# Mutating a minibinder against a MarR family regulator

The target is a MarR family DNA-binding transcriptional regulator from Actinomycetes, or possibly one domain of it.

Target sequence: MIETQVQWLTDAEQTAWRAYLRGSRSLEVALGDDLEQVGFSLAEYELLSMLSEAPDQAMRMSALADLIVQSRSRVTHTAARLERRGLVERTTCASDGRGVLLVLTDEGRTAVSRAAQVHVESVRRHLVSQLTPQQFHALGEAMQAIRDGLRD

Starting minibinder sequence: MPSMSEQERLFYKVMALLAYRARRGGGRSSERSRRQDAEILGAALRYLEEGDDDALFDLMYLIALVLLEDEDDEELRRIVERVFEVIERLLRR

Predicted starting complex, target first:
Amino acid sequence: MIETQVQWLTDAEQTAWRAYLRGSRSLEVALGDDLEQVGFSLAEYELLSMLSEAPDQAMRMSALADLIVQSRSRVTHTAARLERRGLVERTTCASDGRGVLLVLTDEGRTAVSRAAQVHVESVRRHLVSQLTPQQFHALGEAMQAIRDGLRD
Amino acid sequence: MPSMSEQERLFYKVMALLAYRARRGGGRSSERSRRQDAEILGAALRYLEEGDDDALFDLMYLIALVLLEDEDDEELRRIVERVFEVIERLLRR
């Protein structure tokens, strides 16, 4: 007599869910493939672009980790790889007092500027041009709703 | 039964990393390696003293740099993974 608590997806919901999973994964692969042509993973570009937009092109590792939707150890590893490549550097100054302050180098600034052009064209080709304006707007609203719900 | 806090576990794992690196160097550690190890120890102690999550990010970052210099060292990777597991648990709290 106890009613089941599982509410299975309808056929239509399952179809949309599978389309989302496959579409989003395919998109990430395509965006990453295009960035690889200029020497970056998608994760590396995301970190560089956030630094390039930050005040003084510097940001705390904790702030980067909060903004980038990946595990903290992966974000930190990506930053370390970029430092080994000379594209970012950490300050050793204790005046911050609050942890690693990651700073974009001159080489990093040049690299992100070039990669940004490739990435914008890639996003337009693989995502924006494949949707109507209404579909793209609806996608943005849907993702925002999901993000808002996950914060609660 | 005795239990170990995650903070104590972090300290032991960091000490194991530093002991491994000292043993691996065979008494010929470079100034760079000694500076790296001092920074690692300093970040760990700052966290244990102050409880600041930024120190945990410093620690992960400094250790990741060390790992990247010796990517083929499987024992180093295992030790680092154990440190990172503790740090991730501390950051989830």
């Amino acid at each position: 007599m106890i009613e089941t608590q599982v509410q299975w997806l309808t056929d239509a919901e399952q179809t949309a869910w599978r389309a989302y999973l496959r579409g989003s994964r395919s998109l990430e692969v395509a965006l990453g493939d295009d960035l690889e042509q200029v020497g970056f993973s998608l994760a590396e570009y995301e970190l560089l672009s956030m630094l390039s937009e930050a005040p003084d092109q510097a940001m705390r590792m904790s702030a980067l980790a909060d903004l980038i939707v990946q595990s903290r150890s992966r974000v930190t590893h990506t930053a370390a790889r970029l430092e080994r490549r000379g594209l970012v550097e950490r300050t050793t100054c204790a005046s911050d007092g609050r942890g690693v302050l990651l700073v974009l180098t001159d080489e990093g600034r040049t690299a992100v500027s070039r990669a940004a052009q490739v990435h914008v064209e890639s996003v337009r080709r693989h995502l924006v041009s494949q949707l109507t304006p209404q579909q793209f707007h609806a996608l943005g609203e849907a993702m925002q709703a999901i993000r808002d719900g996950l914060r609660d | 039964m005795p239990s170990m806090s995650e903070q104590e576990r972090l300290f032991y794992k960091v000490m194991a990393l530093l002991a491994y690196r000292a043993r691996r160097g065979g008494g010929r550690s470079s100034e760079r390696s000694r500076r790296q190890d001092a920074e690692i120890l300093g970040a760990a102690l700052r966290y244990l003293e102050e409880g600041d999550d930024d120190a945990l990010f410093d620690l992960m970052y400094l250790i990741a740099l060390v790992l990247l210099e010796d990517e083929d060292d499987e024992e180093l990777r295992r030790i680092v993974e154990r440190v990172f597991e503790v740090i991730e648990r501390l950051l989830r709290r």

All structures and effects on binding described here are computed predictions, not measurements.

## Glutamine in place of Glu69

With glutamine in place of Glu69, predicted affinity is maintained. The glutamate, on binder helix 3, only grazes target Arg84, and glutamine makes no lasting contact. Binder Glu71 gains a salt bridge to that arginine. The starting design remains the parent, the best design so far, from which each mutant is made.

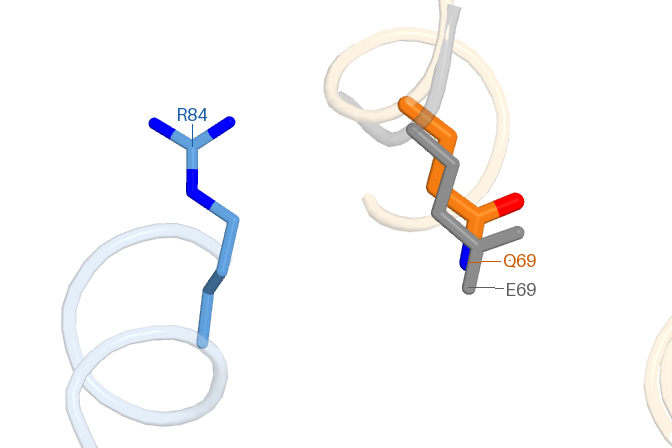
Glutamine (orange) in place of Glu69 (gray), with target Arg84 (blue). The close-ups each come from a single predicted structure, whose polar contacts are dashed; the text goes by what most predictions agree on, which may be fewer bonds.

## Asparagine in place of Phe57

Asparagine in place of Phe57 seems neutral for predicted binding. From helix 3, the phenylalanine lies against target Met61, Ser62, Ala65 and Arg72. Asparagine keeps the Ser62 contact and hydrogen-bonds to Arg72, while binder Arg46 and Leu65 reach target Arg98 and Arg90, respectively. These gains may offset the lost ring. The mutation is not kept.

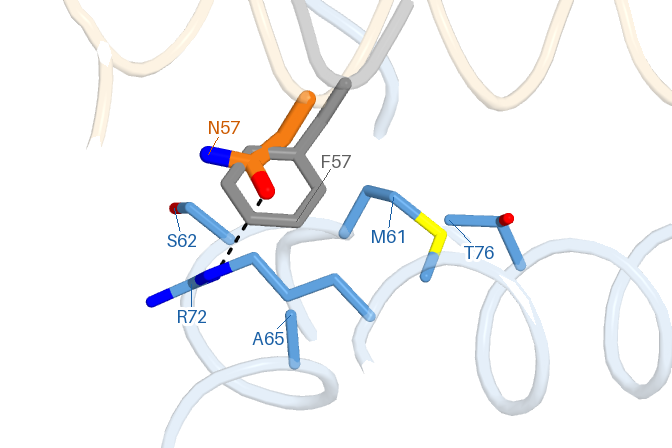
Asparagine in place of Phe57, with target Met61, Ser62, Ala65 and Arg72.

## Asparagine in place of Asp54, methionine in place of Glu88

Together, asparagine at 54 and methionine at 88 lower predicted affinity. In the parent, Asp54 on helix 3 forms a salt bridge with target Arg60, hydrogen-bonds to Ser62 and touches Arg98 and Gly99. Binder Glu88, on helix 4, hydrogen-bonds to the backbone of target Ser73.

The mutant cannot be placed reliably on the target. Removing two negative charges near an arginine-rich surface may be costly, but neither mutation can be singled out. Both are dropped.

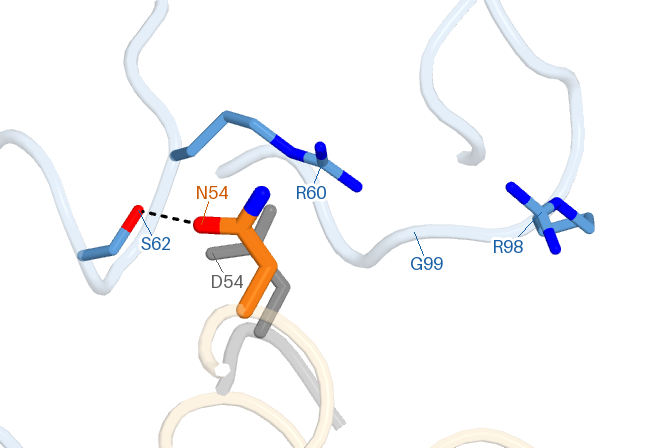
Asparagine in place of Asp54, with target Arg60, Ser62, Arg98 and Gly99.

## Phenylalanine in place of Leu67, leucine in place of Glu88

With phenylalanine at 67 and leucine at 88, modelled binding is on par with the parent's. Leu67, on helix 3, has no stable target contact, and phenylalanine only brushes target His77. Leu88 gives up the hydrogen bond for faint contact with target Arg72 and Ser73. Binder Arg46 and Leu65 again reach target Arg98 and Arg90. The parent stands.

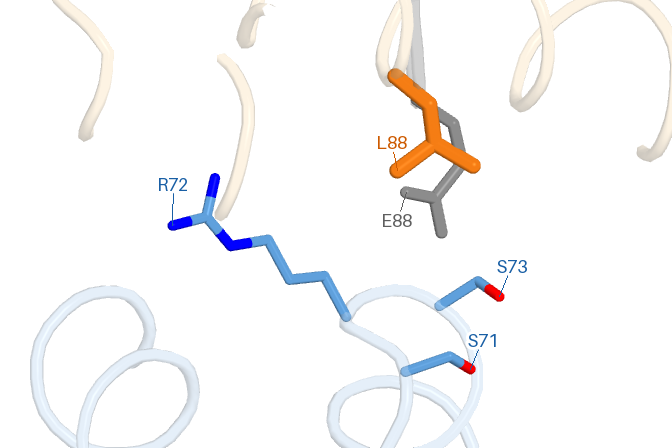
Leucine in place of Glu88, with target Ser71, Arg72 and Ser73.

## Glutamine in place of Leu68

The mutant with glutamine in place of Leu68 retains the parent's predicted affinity. This helix 3 leucine rests against target His77, Ala80, Arg81 and Arg84. Glutamine still covers the last three and hydrogen-bonds to the backbones of His77 and Arg81, while binder Phe84 gains contact with target His77. A polar side chain apparently serves here too, but it is not adopted.

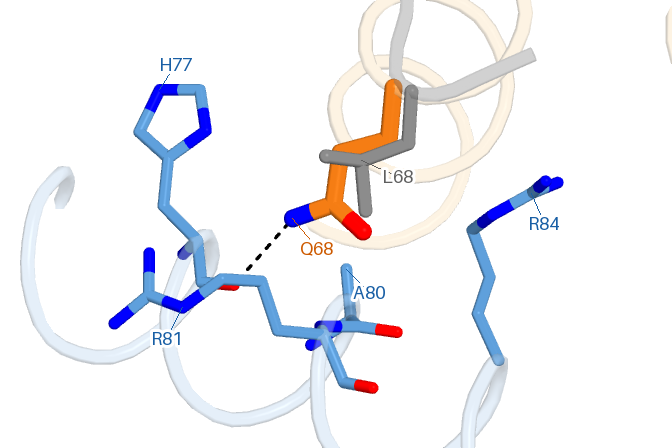
Glutamine in place of Leu68, with target His77, Ala80, Arg81 and Arg84.

## Aspartate in place of Glu88

Aspartate in place of Glu88 appears to make little difference to computed binding. The shorter acid preserves both the charge and the hydrogen bond to the backbone of target Ser73, and adds one to that serine's side chain. The parent keeps its glutamate.

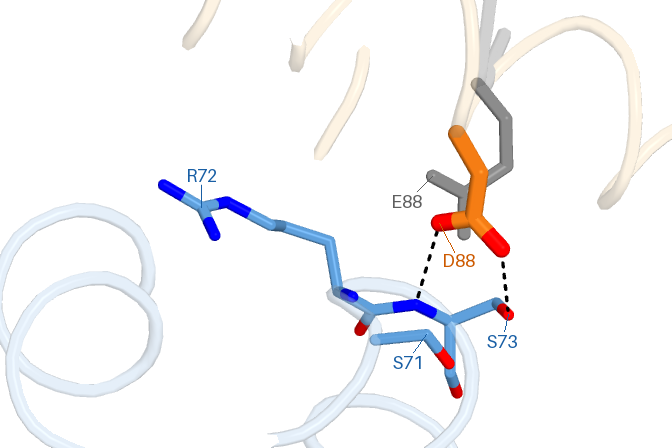
Aspartate in place of Glu88, with target Ser71, Arg72 and Ser73.

## Aspartate in place of Phe84

Aspartate in place of Phe84 raises predicted affinity greatly. The phenylalanine, on helix 4, leans on target Ser73. Aspartate holds that contact and adds a hydrogen bond to target His77. A small carboxylate probably suits these polar neighbours better than a bulky hydrophobic ring, although one hydrogen bond may not explain the whole gain. This mutant becomes the parent.

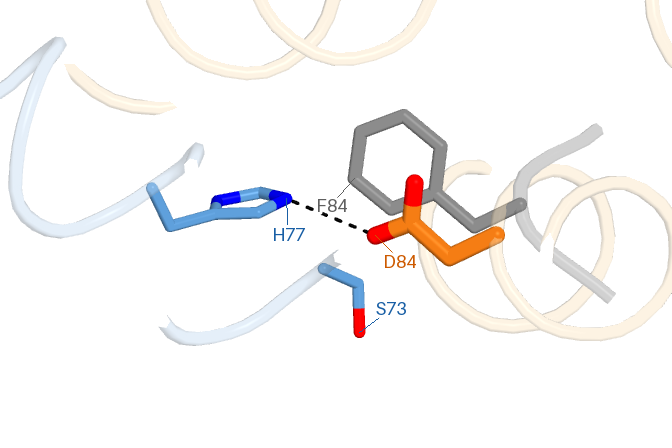
Aspartate in place of Phe84, with target Ser73 and His77.

## Phenylalanine in place of Leu62

With phenylalanine in place of Leu62, predicted binding is level with that of the new parent. The leucine, on helix 3, scarcely reaches target Arg90, whereas the ring settles against both Arg90 and Val100. Binder Asp54 loses contact with target Gly99. The added packing brings no net benefit, and Leu62 stays.

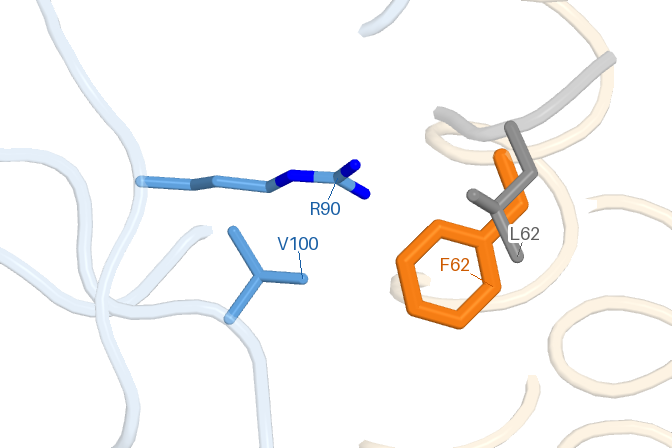
Phenylalanine in place of Leu62, with target Arg90 and Val100.

## Methionine in place of Phe57

Predicted affinity decreases with methionine in place of Phe57. Methionine still meets target Met61, Ser62 and Arg72 but misses Ala65. Asparagine also loses that alanine, without penalty in the earlier parent, so the contacts alone do not explain the decline. The mutation is discarded.

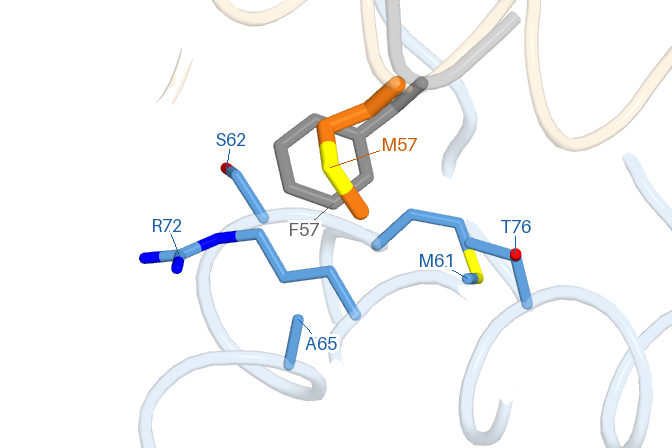
Methionine in place of Phe57, with target Met61, Ser62, Ala65 and Arg72.

## Lysine in place of Tyr61

Lysine in place of Tyr61 appears to hurt predicted binding severely. From helix 3, the tyrosine contacts target Met61, Thr76, Ala79, Ala80, Glu83, Arg90, Val100 and Leu102, and hydrogen-bonds to Glu83 and the Ala79 backbone. No dependable bound arrangement emerges for the mutant. A flexible, charged chain probably cannot replace the ring in this largely nonpolar site. Tyr61 stays.

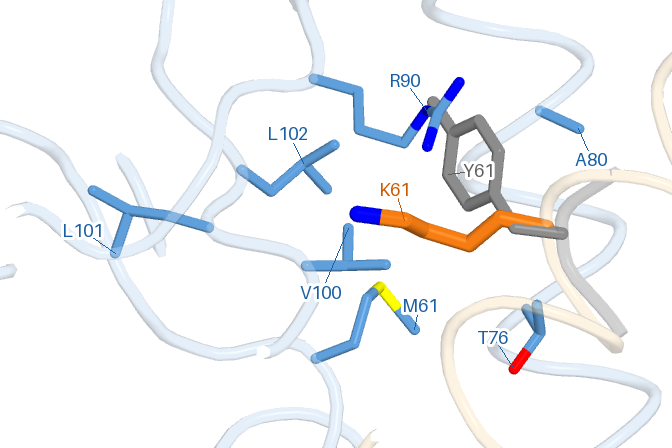
Lysine in place of Tyr61, overlaid on the parent's pose, with target Met61, Thr76, Ala80, Arg90, Val100 and Leu102.

## Tyrosine in place of Phe57

Tyrosine in place of Phe57 leaves computed affinity essentially unchanged. Its ring makes the same contacts with target Met61, Ser62, Ala65 and Arg72, and it adds a hydrogen bond to Arg72. An extra hydrogen bond need not help, since polar groups must give up water to form one. The parent is retained.

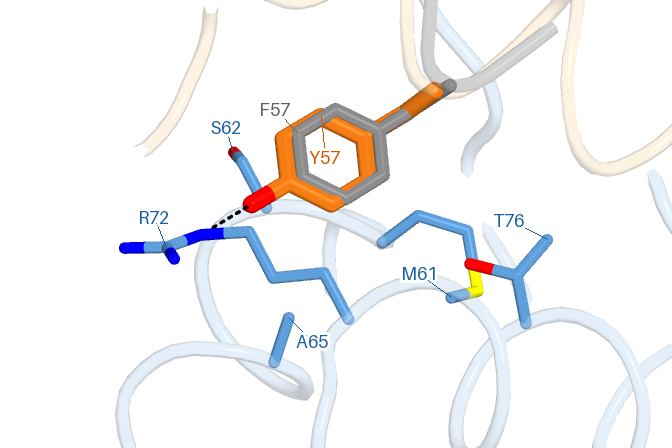
Tyrosine in place of Phe57, with target Met61, Ser62, Ala65 and Arg72.

## Tryptophan in place of Leu68, aspartate in place of Glu88

With tryptophan at 68 and aspartate at 88, modelled binding is weaker than the parent's. Tryptophan keeps leucine's contacts with target Ala80, Arg81 and Arg84, but trades a main-chain hydrogen bond to Arg84 for a bond to the His77 backbone. Binder Asp88 keeps the hydrogen bonds to target Ser73 but loses the packing and backbone bond that Glu88 makes with target Arg72 in this parent.

Asp88 alone is neutral in the earlier parent, which hints that tryptophan's bulk is responsible, but the changed background leaves this uncertain. Neither is kept.

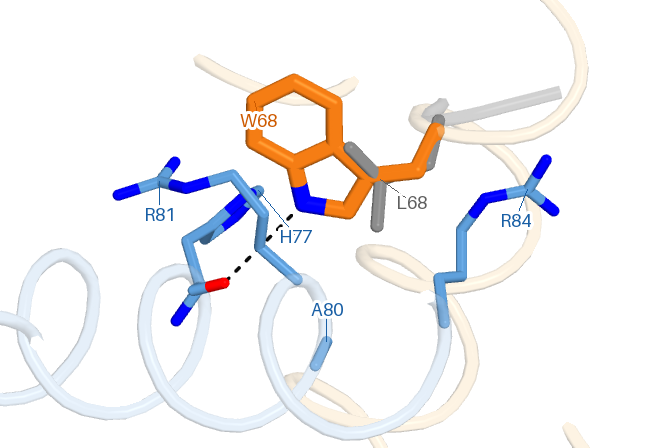
Tryptophan in place of Leu68, with target His77, Ala80, Arg81 and Arg84.

## Glutamine in place of Asp52

With glutamine in place of Asp52, expected affinity holds steady. The aspartate, in a binder loop, forms a salt bridge with target Arg98, whereas glutamine simply lies against it. This charge pair seems dispensable, and the parent is unchanged.

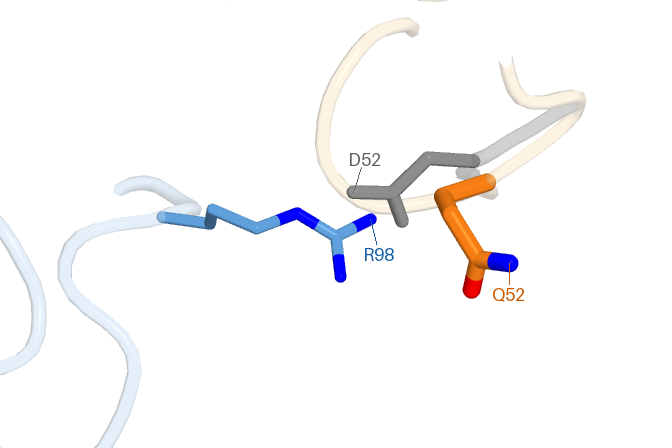
Glutamine in place of Asp52, with target Arg98.

## Tryptophan in place of Tyr61

Tryptophan in place of Tyr61 seems to impair predicted binding. It retains most of tyrosine's packing but loses target Val100 and the hydrogen bonds to Glu83 and the Ala79 backbone. Binder Leu65 also parts from target Ala80. The site likely favors tyrosine's size and hydroxyl as well as its aromatic surface, and the mutation is dropped.

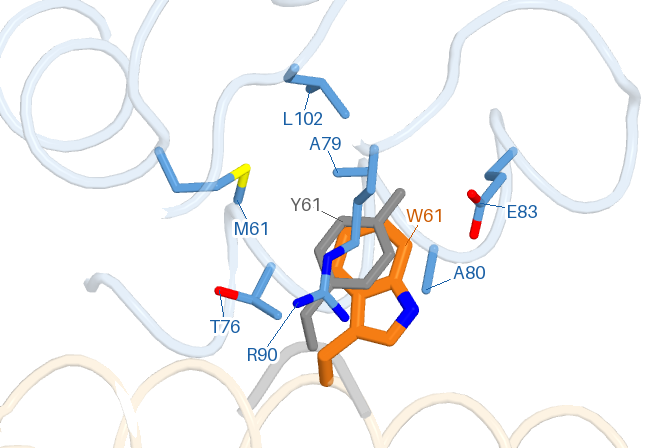
Tryptophan in place of Tyr61, with target Met61, Thr76, Ala79, Ala80, Glu83, Arg90 and Leu102.

## Isoleucine in place of Phe57

Isoleucine in place of Phe57 keeps predicted affinity about the same. Like phenylalanine, it reaches target Met61, Ser62, Ala65 and Arg72, so a ring appears unnecessary. Binder Asp54 shifts its packing from target Gly99 to Ser62, while binder Tyr61 and Leu68 lose packing against target Glu83 and Arg84, respectively. The parent stands.

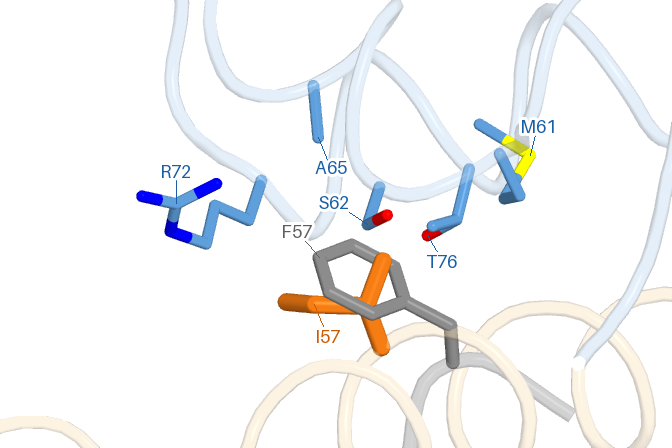
Isoleucine in place of Phe57, with target Met61, Ser62, Ala65 and Arg72.

## Glutamate in place of Arg32, valine in place of Phe57

With glutamate at 32 and valine at 57, predicted binding is stronger than the parent's. Arg32, on helix 2, has no persistent target contact, whereas glutamate forms a salt bridge with target Arg90. Valine touches only target Met61 and Ser62, giving up Ala65 and Arg72.

Binder Arg46, Asp54 and Leu65 gain packing against target Arg98, Ser62 and Arg90, respectively. Asp54 loses its salt bridge to target Arg60 and its contact with Gly99, and binder Tyr61 loses packing against target Glu83. The new charge pair is a plausible contributor, but neither mutation is tested alone. Both pass into the new parent.

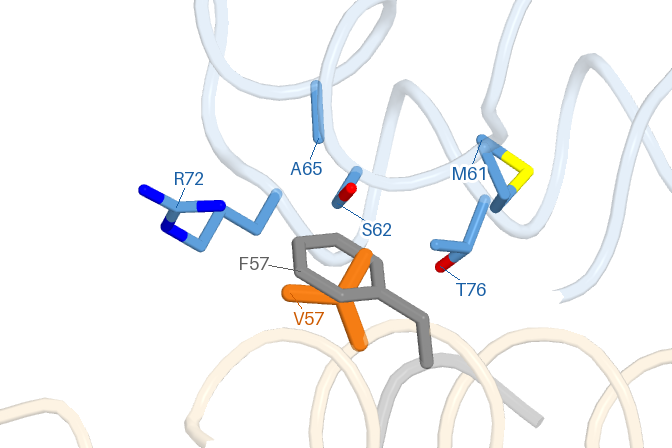
Valine in place of Phe57, with target Met61, Ser62, Ala65 and Arg72.

## Tyrosine in place of Leu68

Computed affinity is maintained with tyrosine in place of Leu68. In this parent, leucine contacts target Ala80 and Arg81, and its backbone hydrogen-bonds to Arg84. Tyrosine lies against target His77, Ala80 and Arg81 and hydrogen-bonds to His77 and Arg81 instead. Binder Glu69 gains packing against target Arg84, and binder Asp84 and Glu88 recover hydrogen bonds to target His77 and the Ser73 backbone. These additions yield no clear gain, and Leu68 stays.

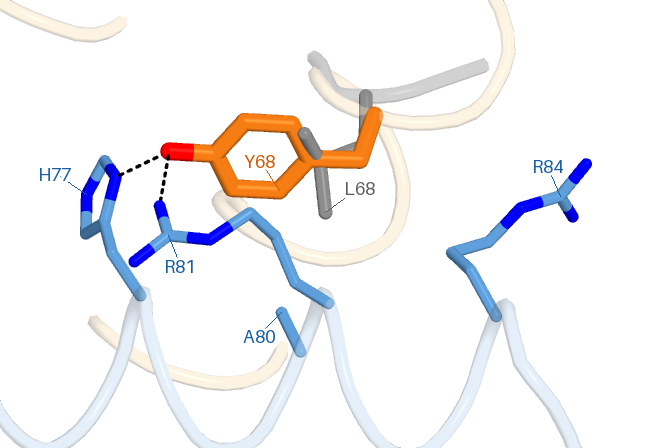
Tyrosine in place of Leu68, with target His77, Ala80, Arg81 and Arg84.

## Aspartate in place of Glu69

Aspartate in place of Glu69 appears to help predicted binding. Where glutamate only skims target Arg84, aspartate sits against it and forms a salt bridge. Binder Leu65 also gains contact with that arginine, while binder Leu68 loses its backbone hydrogen bond to it. The shorter chain probably positions the charge better. A poorly placed glutamate would also explain why glutamine costs nothing in the starting design. The mutation is kept.

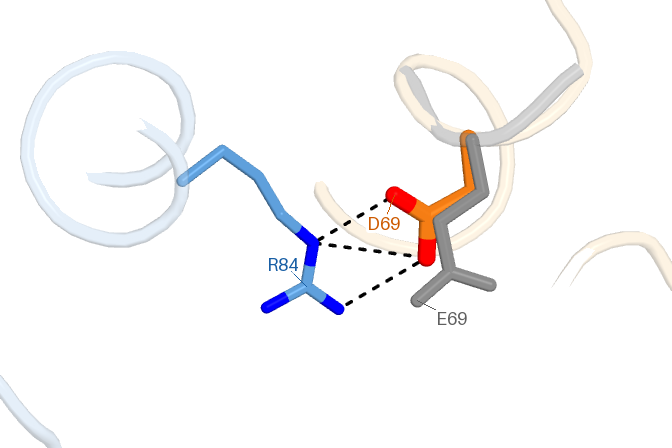
Aspartate in place of Glu69, with target Arg84.

## The design with Glu32, Val57, Asp69 and Asp84

The best design overall carries glutamate in place of Arg32, valine in place of Phe57, and aspartate in place of both Glu69 and Phe84. Its predicted binding is far stronger than the starting design's, and its interface is modelled with confidence.

Final sequence: MPSMSEQERLFYKVMALLAYRARRGGGRSSEESRRQDAEILGAALRYLEEGDDDALVDLMYLIALVLLDDEDDEELRRIVERVDEVIERLLRR

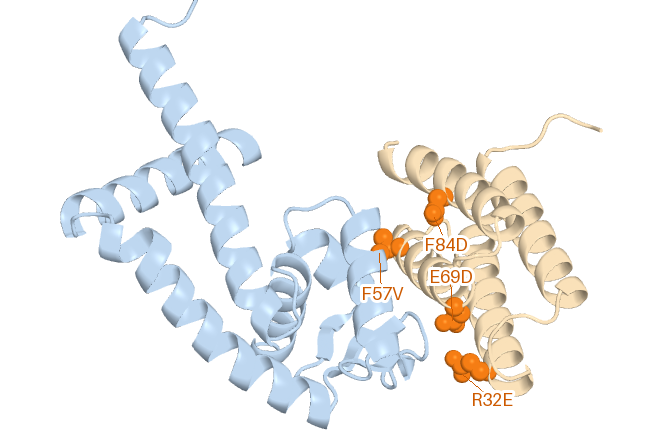
The final complex, with the target in pale blue, the binder in pale orange and the mutated side chains as orange spheres.

## What this target wants from a binder

The predictions favor an interface built on binder helix 3, with tyrosine at 61 covering a largely nonpolar site and hydrogen-bonding to target Glu83. Binder Met60, Ala64 and Leu65 pack nearby and Asp58 bonds to the backbone of target Val100, although these four are never varied. Binder position 57 tolerates phenylalanine, tyrosine, isoleucine or asparagine, as well as valine alongside Glu32. Position 68 accepts leucine, glutamine or tyrosine.

Around this core, the predictions favor well-placed acids facing the target's arginines. In the final design, binder Glu32 pairs with target Arg84 and Arg90, binder Glu39 with Arg90, binder Glu50 with Arg98, and binder Asp69 with Arg84. Aspartate is also strongly favored over phenylalanine at binder position 84, though its bond to target His77 does not persist in the final model.

The predictions disfavor lysine or tryptophan at binder position 61, methionine at 57, and the combinations of Asn54 with Met88 and Trp68 with Asp88.